# Fitting a minibinder to RidA

The target is the enamine deaminase RidA from the Terrabacteria group, a member of a family that disposes of reactive intermediates of amino acid metabolism. Its binding site lies mainly on two helices, bordered by loops, and mixes acidic side chains with small and aromatic ones.

Target sequence: MNQNIKLLRNSNLADVSYAYASEIAEGSKIYHLAGACPLDRDGKVPENLSIGEQATLCVENIQSVLAQIGATLKDIAYTRVLVATQDRDDLVEAWHAYEAFMGEHDAPSTLHGVTVLGYPNQKVEIEVVVAIK

The starting minibinder, 83 residues long: MGKSERFKFEFEGREIDARVDRLVKNVFLGMAYENGGIVAAVAYRLEDGELKPISKSQFPKELKEALKRAIVEQRIVEKVLAQ

Predicted starting complex, target first:
């Protein structure tokens, strides 16, 4: 009920699985999280993770930051999913792994293939903007 | 590490290649491929022995239903969990 973020649909646009915009309540604190990389506690991307598993680890690392600031995934106002690939199938895999955690909270999002990401073995990075009161 | 199971199923007279990955304890990602390209992807949560779709996939409904049916009939989740 006391949602800090309202998701905007638009009936004049295609019916897609994400909101076209998010409205952040006046007076909110806005957090721009660093791009979440699929790092373990040793700062390495584990070997032999699928695209979906890397996306999952990114979301888990986001959740750790959210817990620190008293937020949940429902406080995400915007998401960018980045995948180091030229294969649309890898984009689809990453997207559905990410979406599995979001439930009914279909924050506005982008999904991009990029040439390379910053850590060895890294294929996925997820950026989020968060707003809480 | 990563736990997955590859399998095949039939849809409208065509053979579809598929894979289920375990993402976390009770969340699985099912993917279906035809002609080297993905034709369906659905995330599932395993609750009380039932596999419930939890993604808002835009893929054709009939193919998603066939994928789920194949996963259940071939006991794919059980095979992934046994790895």

Every structure and outcome here is a computed view of the interface, and none is a laboratory measurement. Each round makes its swaps in the running best binder, initially the starting design.

## 1. Ala41Phe/Lys56Glu

Binder Ala41 rests on target His96. Binder Lys56 forms a backbone hydrogen bond to target Glu99 and a salt bridge with Asp106, though it lies near the like-charged Arg9. Is the target predicted to be bound less tightly after Ala41Phe/Lys56Glu?

Yes, far less tightly, the prediction says, and no reliable pose emerges. Phenylalanine may crowd His96, and glutamate may repel Asp106.

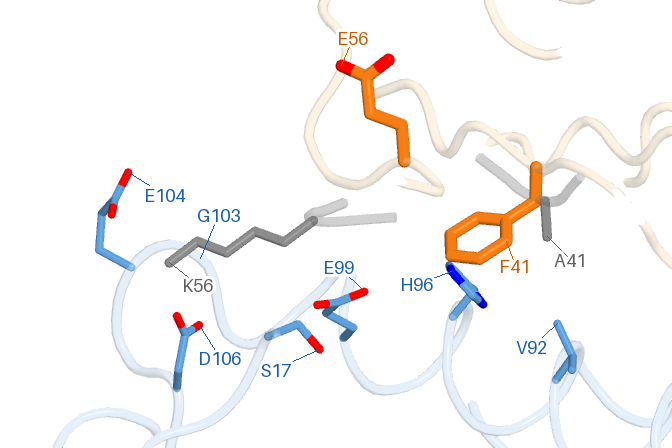
Ala41Phe/Lys56Glu overlaid on the earlier pose near target His96, Glu99 and Asp106, with old side chains gray, new ones orange and target residues blue. These views use one predicted model apiece and draw its polar contacts as dashes; the text counts only contacts that most of the models share.

## 2. Arg22Trp/Leu23Gln

Binder Arg22 grazes target Glu53, while Leu23 packs against target Gly52 and Ala97. Is this variant expected to bind less well than the running best?

Yes, much weaker binding is predicted, with the placement uncertain. Polar glutamine probably suits that small nonpolar patch poorly, though tryptophan could also be responsible.

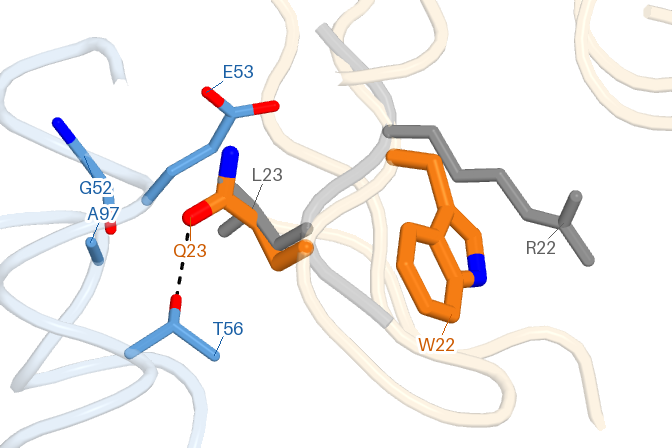
Arg22Trp/Leu23Gln beside target Gly52, Glu53 and Ala97.

## 3. Gly37Arg

Binder Gly37 only brushes target Asp89. What's the predicted binding outcome of Gly37Arg?

No meaningful shift. The arginine also just brushes Asp89, so an opposite charge nearby seems insufficient in itself. Gly37 stays.

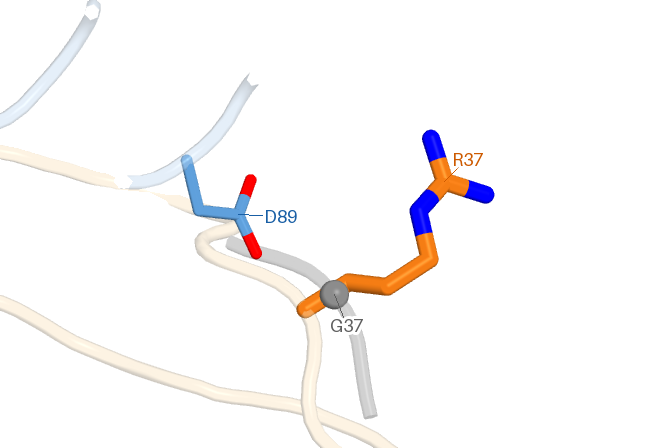
Gly37Arg next to target Asp89.

## 4. Val27Ser/Ala41Ile

Binder Val27 lightly touches target Ala100, and Ala41 sits against target His96. Will Val27Ser/Ala41Ile loosen the modelled binding?

Yes, greatly, and the binder finds no dependable position. Both enlargements of Ala41 have now fared badly, suggesting limited room, although neither came alone.

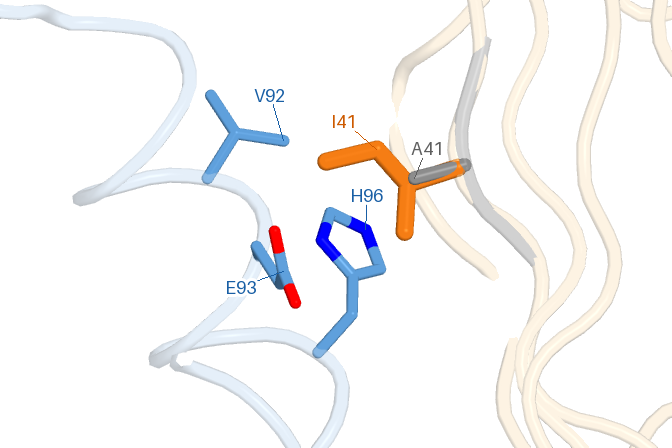
Ala41Ile on the earlier pose, with target Val92, Glu93 and His96.

## 5. Val27Ala/Leu29Met

Binder Val27 skims target Ala100, and Leu29 skims target Glu93 and His96. Would one expect poorer predicted binding from Val27Ala/Leu29Met?

Yes, far poorer binding is expected, without a trustworthy pose. Such faint contacts do not explain the loss; these branched residues may support the binder's own sheet.

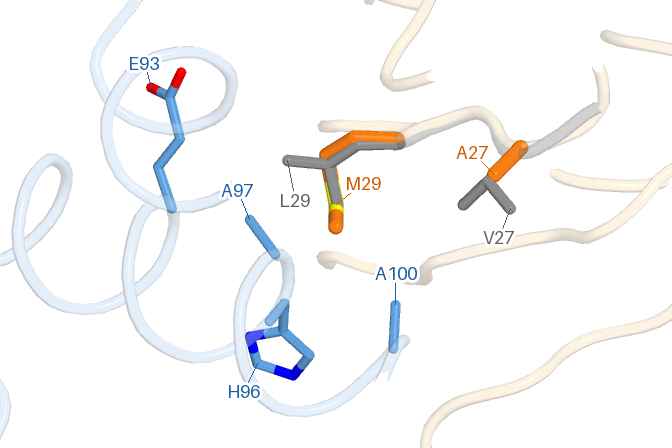
Val27Ala/Leu29Met on the earlier pose, with target Glu93, His96 and Ala100.

## 6. Gly2Ala/Tyr33Asp

Binder Gly2 has marginal contact with target Glu53, as Tyr33 does with target Asp89. What do these swaps do to predicted binding?

They reduce it, leaving the docking uncertain. An aspartate near Asp89 could bring repulsion, but its effect cannot be separated from the alanine's.

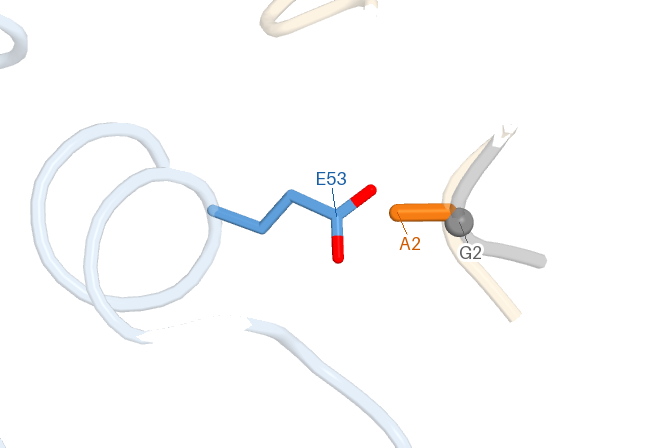
Gly2Ala on the earlier pose, beside target Glu53.

## 7. Arg19Asn/Ile38Arg

Binder Arg19 forms a salt bridge with target Glu93. Ile38 packs against target Asp89 and Val92, and its backbone hydrogen-bonds to Asp89. Will the modelled target be held less tightly after both swaps?

Yes, much less tightly in the prediction, which settles on no clear arrangement. Removing a charge pair and a nonpolar contact together plausibly costs two anchors.

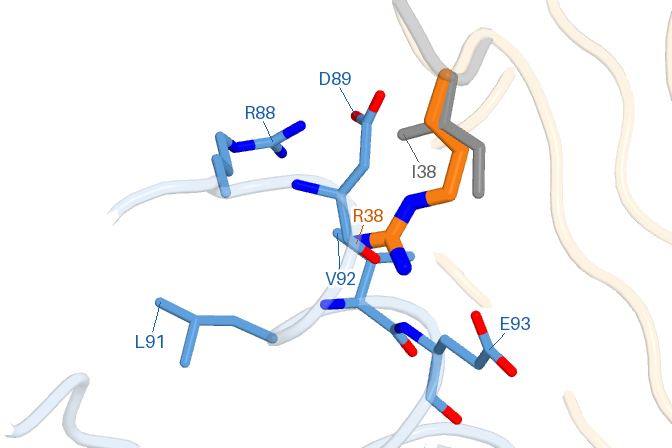
Ile38Arg on the earlier pose, among target Asp89, Val92 and Glu93.

## 8. Tyr33Asn/Ser57Thr

Binder Tyr33 just reaches target Asp89, and Ser57 just reaches target His96. Would one anticipate a drop in predicted binding from Tyr33Asn/Ser57Thr?

Yes, far weaker binding is predicted, and the pose is unreliable. The contacts offer little explanation. Asparagine is neutral, so if position 33 drives both this loss and round 6, the missing ring is a likelier cause than charge.

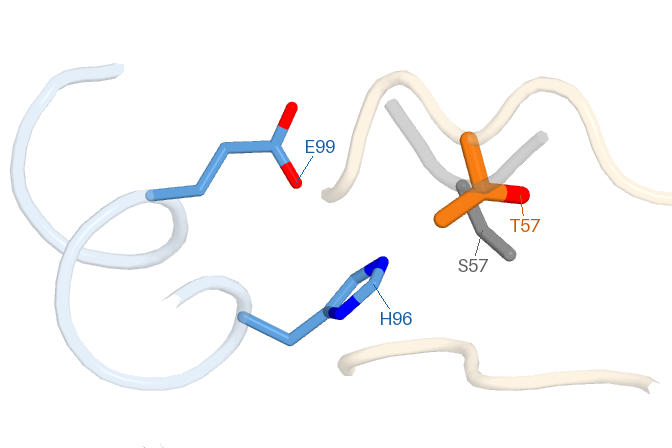
Ser57Thr near target His96 and Glu99.

## 9. Leu23Thr/Gly37His

Binder Leu23 covers target Gly52 and Ala97, while Gly37 sits at the edge of target Asp89. What's the computed binding outcome of Leu23Thr/Gly37His?

A large reduction, with no convincing placement. Since position 37 tolerated arginine, suspicion falls on the shorter, more polar threonine, though histidine is not cleared.

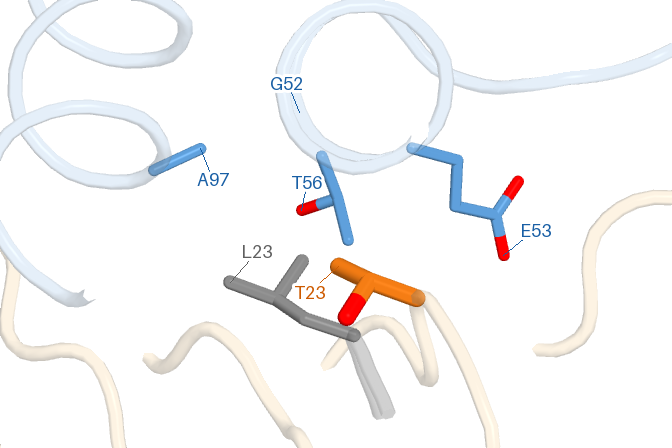
Leu23Thr facing target Gly52, Thr56 and Ala97.

## 10. Ile38Val/Lys56Glu

Binder Ile38 lies on target Asp89 and Val92, and Lys56 pairs with target Asp106. Will Ile38Val/Lys56Glu weaken the predicted hold on the target?

Yes, severely, and the binder's position is unresolved. Valine is only one carbon smaller, whereas Lys56Glu again puts an acid among acids. The charge reversal looks the likelier cause, but is never tested alone.

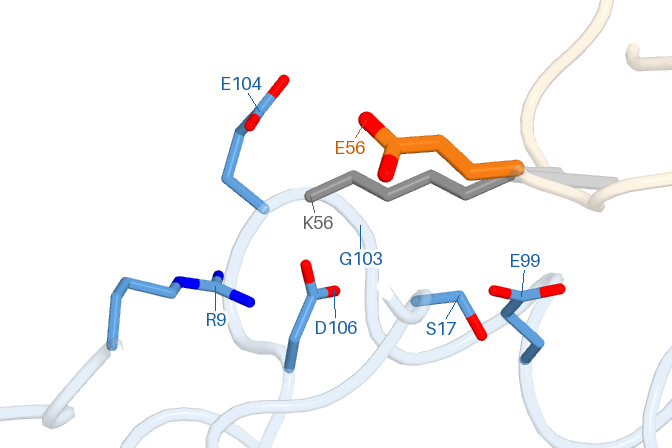
Lys56Glu on the earlier pose, near target Glu99, Glu104 and Asp106.

## 11. Asp21Leu/Ile54Tyr

Binder Asp21 sits close to the like-charged target Glu93, and Ile54 packs against target Ala100. Is this variant predicted to bind less well than the running best?

Yes, weaker binding is expected, with no firm pose. Any relief from removing the acid may be outweighed by tyrosine's bulk, or Asp21 may have a role its contacts do not reveal.

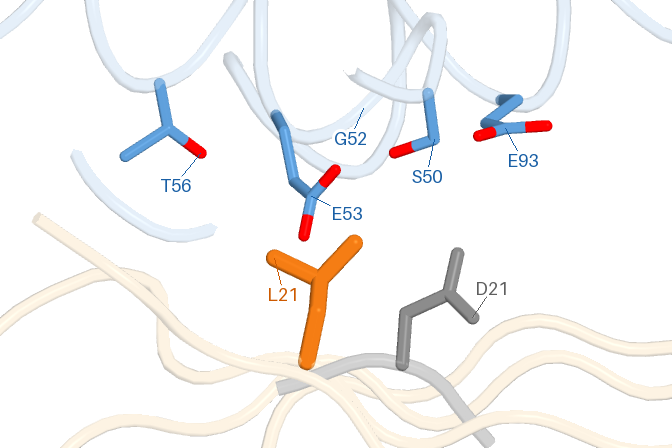
Asp21Leu near target Glu53, Thr56 and Glu93.

## 12. Ile54Ala

Binder Ile54, in a loop, leans on target Ala100. What's the predicted binding outcome of Ile54Ala?

An improvement. Alanine keeps the Ala100 contact, and others appear: binder Met1 meets target Leu49, Ser55 meets target Glu99, and Arg45 hydrogen-bonds to the backbone of Ala100. The smaller side chain probably lets the binder settle closer. This variant becomes the running best.

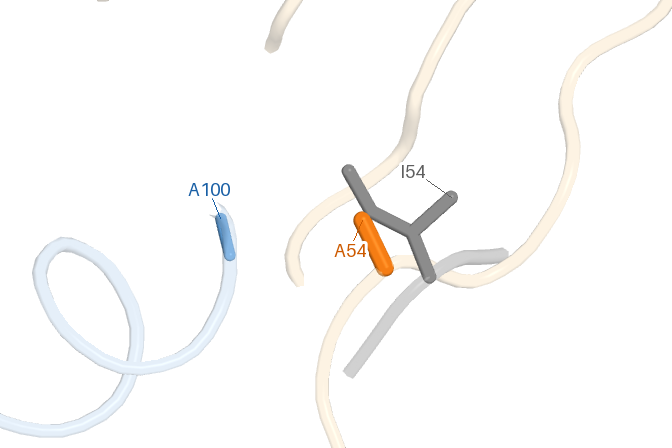
Ile54Ala against target Ala100.

## 13. Gly2Arg/Arg19Tyr

Binder Gly2 now makes a backbone hydrogen bond to target Glu53, and Arg19 retains its salt bridge with target Glu93. Is the target expected to be bound less tightly after Gly2Arg/Arg19Tyr?

Yes, less tightly, as modelled. Arg2 merely grazes target Leu49 and Glu53, and binder Met1 leaves Leu49. Tyr19 hydrogen-bonds to Glu93 but lacks the positive charge, so both swaps may contribute.

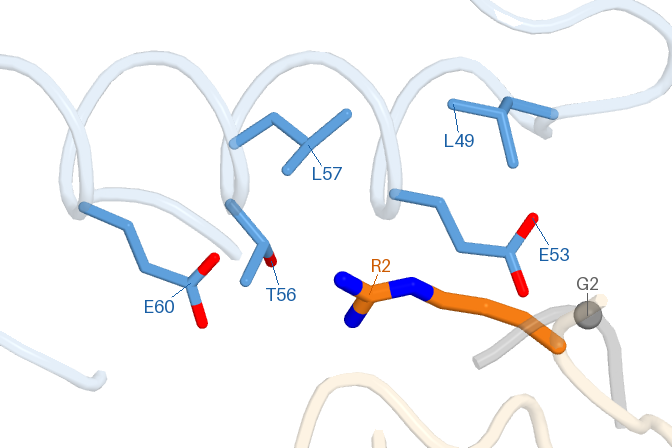
Gly2Arg near target Leu49, Glu53 and Leu57.

## 14. Arg19Ser/Leu23His

Binder Arg19 pairs with target Glu93, and Leu23 now contacts target Gly52, Glu53 and Ala97. Would one anticipate poorer computed binding from Arg19Ser/Leu23His?

Yes, much poorer binding is predicted, and no credible pose results. Serine cannot form the salt bridge, and histidine is another polar substitute for leucine; either could explain the drop.

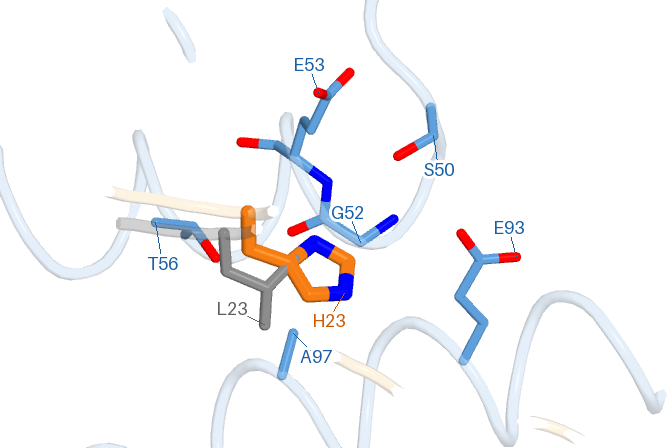
Leu23His facing target Gly52, Glu53 and Ala97.

## 15. Val24Arg/Gly37Arg

Binder Val24 packs against target Phe101, and Gly37 hardly reaches target Asp89. How does predicted binding respond to Val24Arg/Gly37Arg?

It improves, and both swaps join the running best. Arg24 keeps Phe101, adds packing against target Thr56 and Glu60, and forms a salt bridge with Glu60. Arg37 forms salt bridges with target Asp87 and Asp89. Arg24's long chain and charged tip suit this mixed surface, and the neutral round 3 hints that it matters more, but that test preceded Ile54Ala.

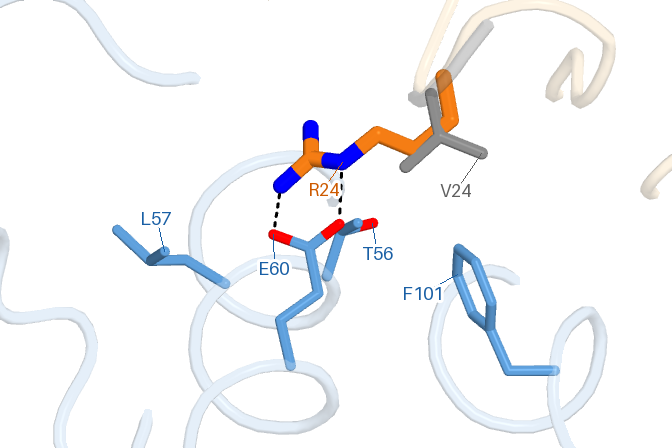
Val24Arg with target Thr56, Glu60 and Phe101.

## 16. Gly30Ala/Val80Ile

Neither binder Gly30, in a strand, nor Val80, in a helix, touches the target consistently. Is the target predicted to be bound less tightly after Gly30Ala/Val80Ile?

No, more tightly, according to the prediction, and both swaps are kept. Neither new residue makes steady target contact. Elsewhere, binder Ser55 gains packing against target His96, and Gln58 hydrogen-bonds to the backbone of target Asp15. Binder Ala41 loses a backbone hydrogen bond to His96, and Lys56 a salt bridge with target Glu104. The cause is unclear, though better packing inside the binder is possible.

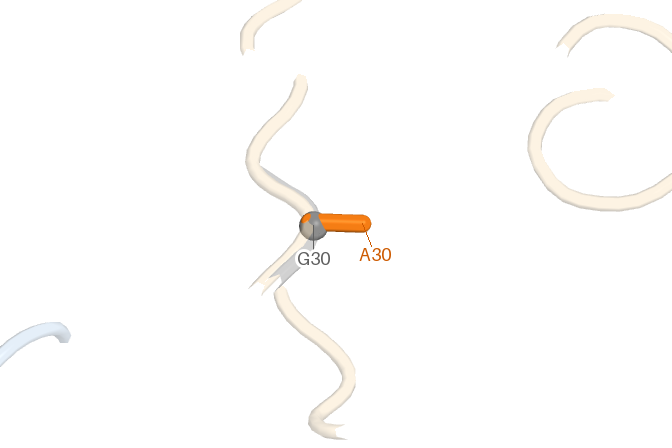
Gly30Ala, with no target residue close enough to draw.

## 17. Gly2His/Ile38His

Binder Gly2 and Ile38 make backbone hydrogen bonds to target Glu53 and Asp89 respectively, and Ile38 also packs against Asp89 and Val92. Is the Gly2His/Ile38His variant expected to bind less well?

Yes, far weaker binding is predicted. His2 hydrogen-bonds to target Glu53 and the Asn48 backbone, and binder Tyr33 gains contact with Asp89. His38 still packs but loses the backbone bond. Binder Arg24, Gln58 and Phe59 also disengage from target Phe101, Asp15 and Val92 respectively, suggesting that the local gains come with a wider shift in seating.

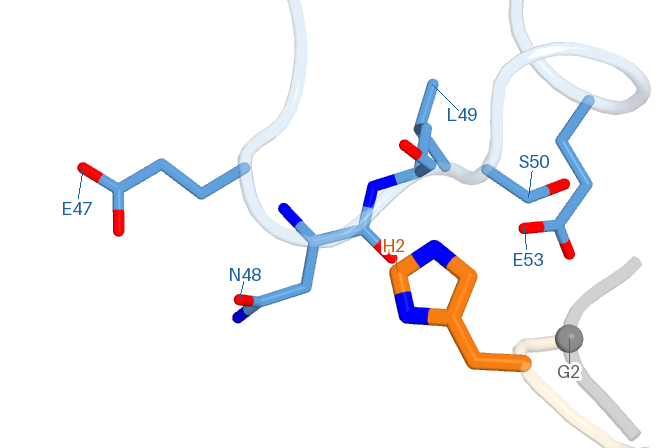
Gly2His near target Asn48, Leu49 and Glu53.

## 18. Arg22Glu/Lys68Leu

Binder Arg22 skirts target Glu53, while Lys68 has no lasting target contact. What's the computed binding outcome of Arg22Glu/Lys68Leu?

No meaningful shift. Glu22 remains marginal and Leu68 stays off the interface, so both positions are probably too peripheral for charge to matter. Neither swap is kept.

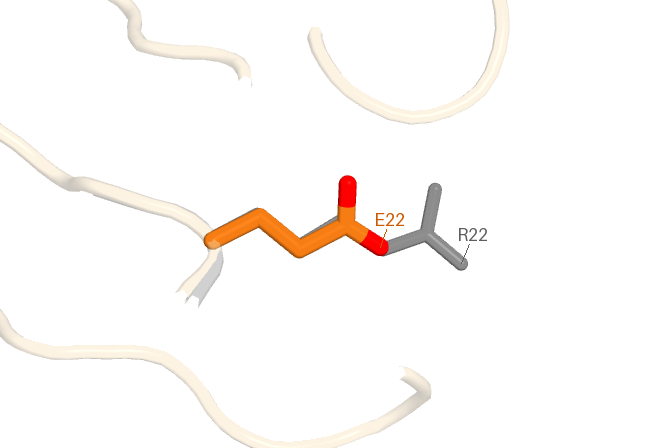
Arg22Glu, with no target residue within drawing range.

## The resulting design

The best design comes from round 16 and carries Val24Arg/Gly30Ala/Gly37Arg/Ile54Ala/Val80Ile. It is predicted to bind far better than the start, with a confidently modelled interface.

Final sequence: MGKSERFKFEFEGREIDARVDRLRKNVFLAMAYENGRIVAAVAYRLEDGELKPASKSQFPKELKEALKRAIVEQRIVEKILAQ

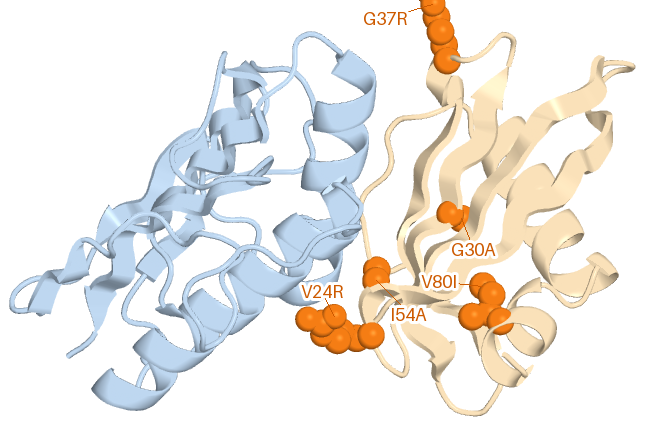
The final complex, with the target pale blue, the binder pale orange and changed side chains as orange spheres.

## What RidA asks of a binder

The predictions favor positive side chains that reach the target's acids: binder Arg19 to Glu93, Arg24 to Glu60 and Lys56 to Asp106. Arg37 is less certain, since its salt bridges do not persist in the final model.

They also favor nonpolar packing, with binder Leu23 over target Gly52 and Ala97, Ile38 and Phe59 on Val92, and Val27 on Phe101. Small residues appear to suit the close approach to target His96 and Ala100, supplied by binder Ala41, Ala43 and Ala54. Only Ile54Ala is shown to help on its own.

The predictions discourage bulk at binder positions 41 and 54, polar replacements for Leu23, an acid at 56, and giving up Gly2, Arg19, Tyr33 or Ile38. These warnings all come from paired swaps, so the share of any single position remains an inference.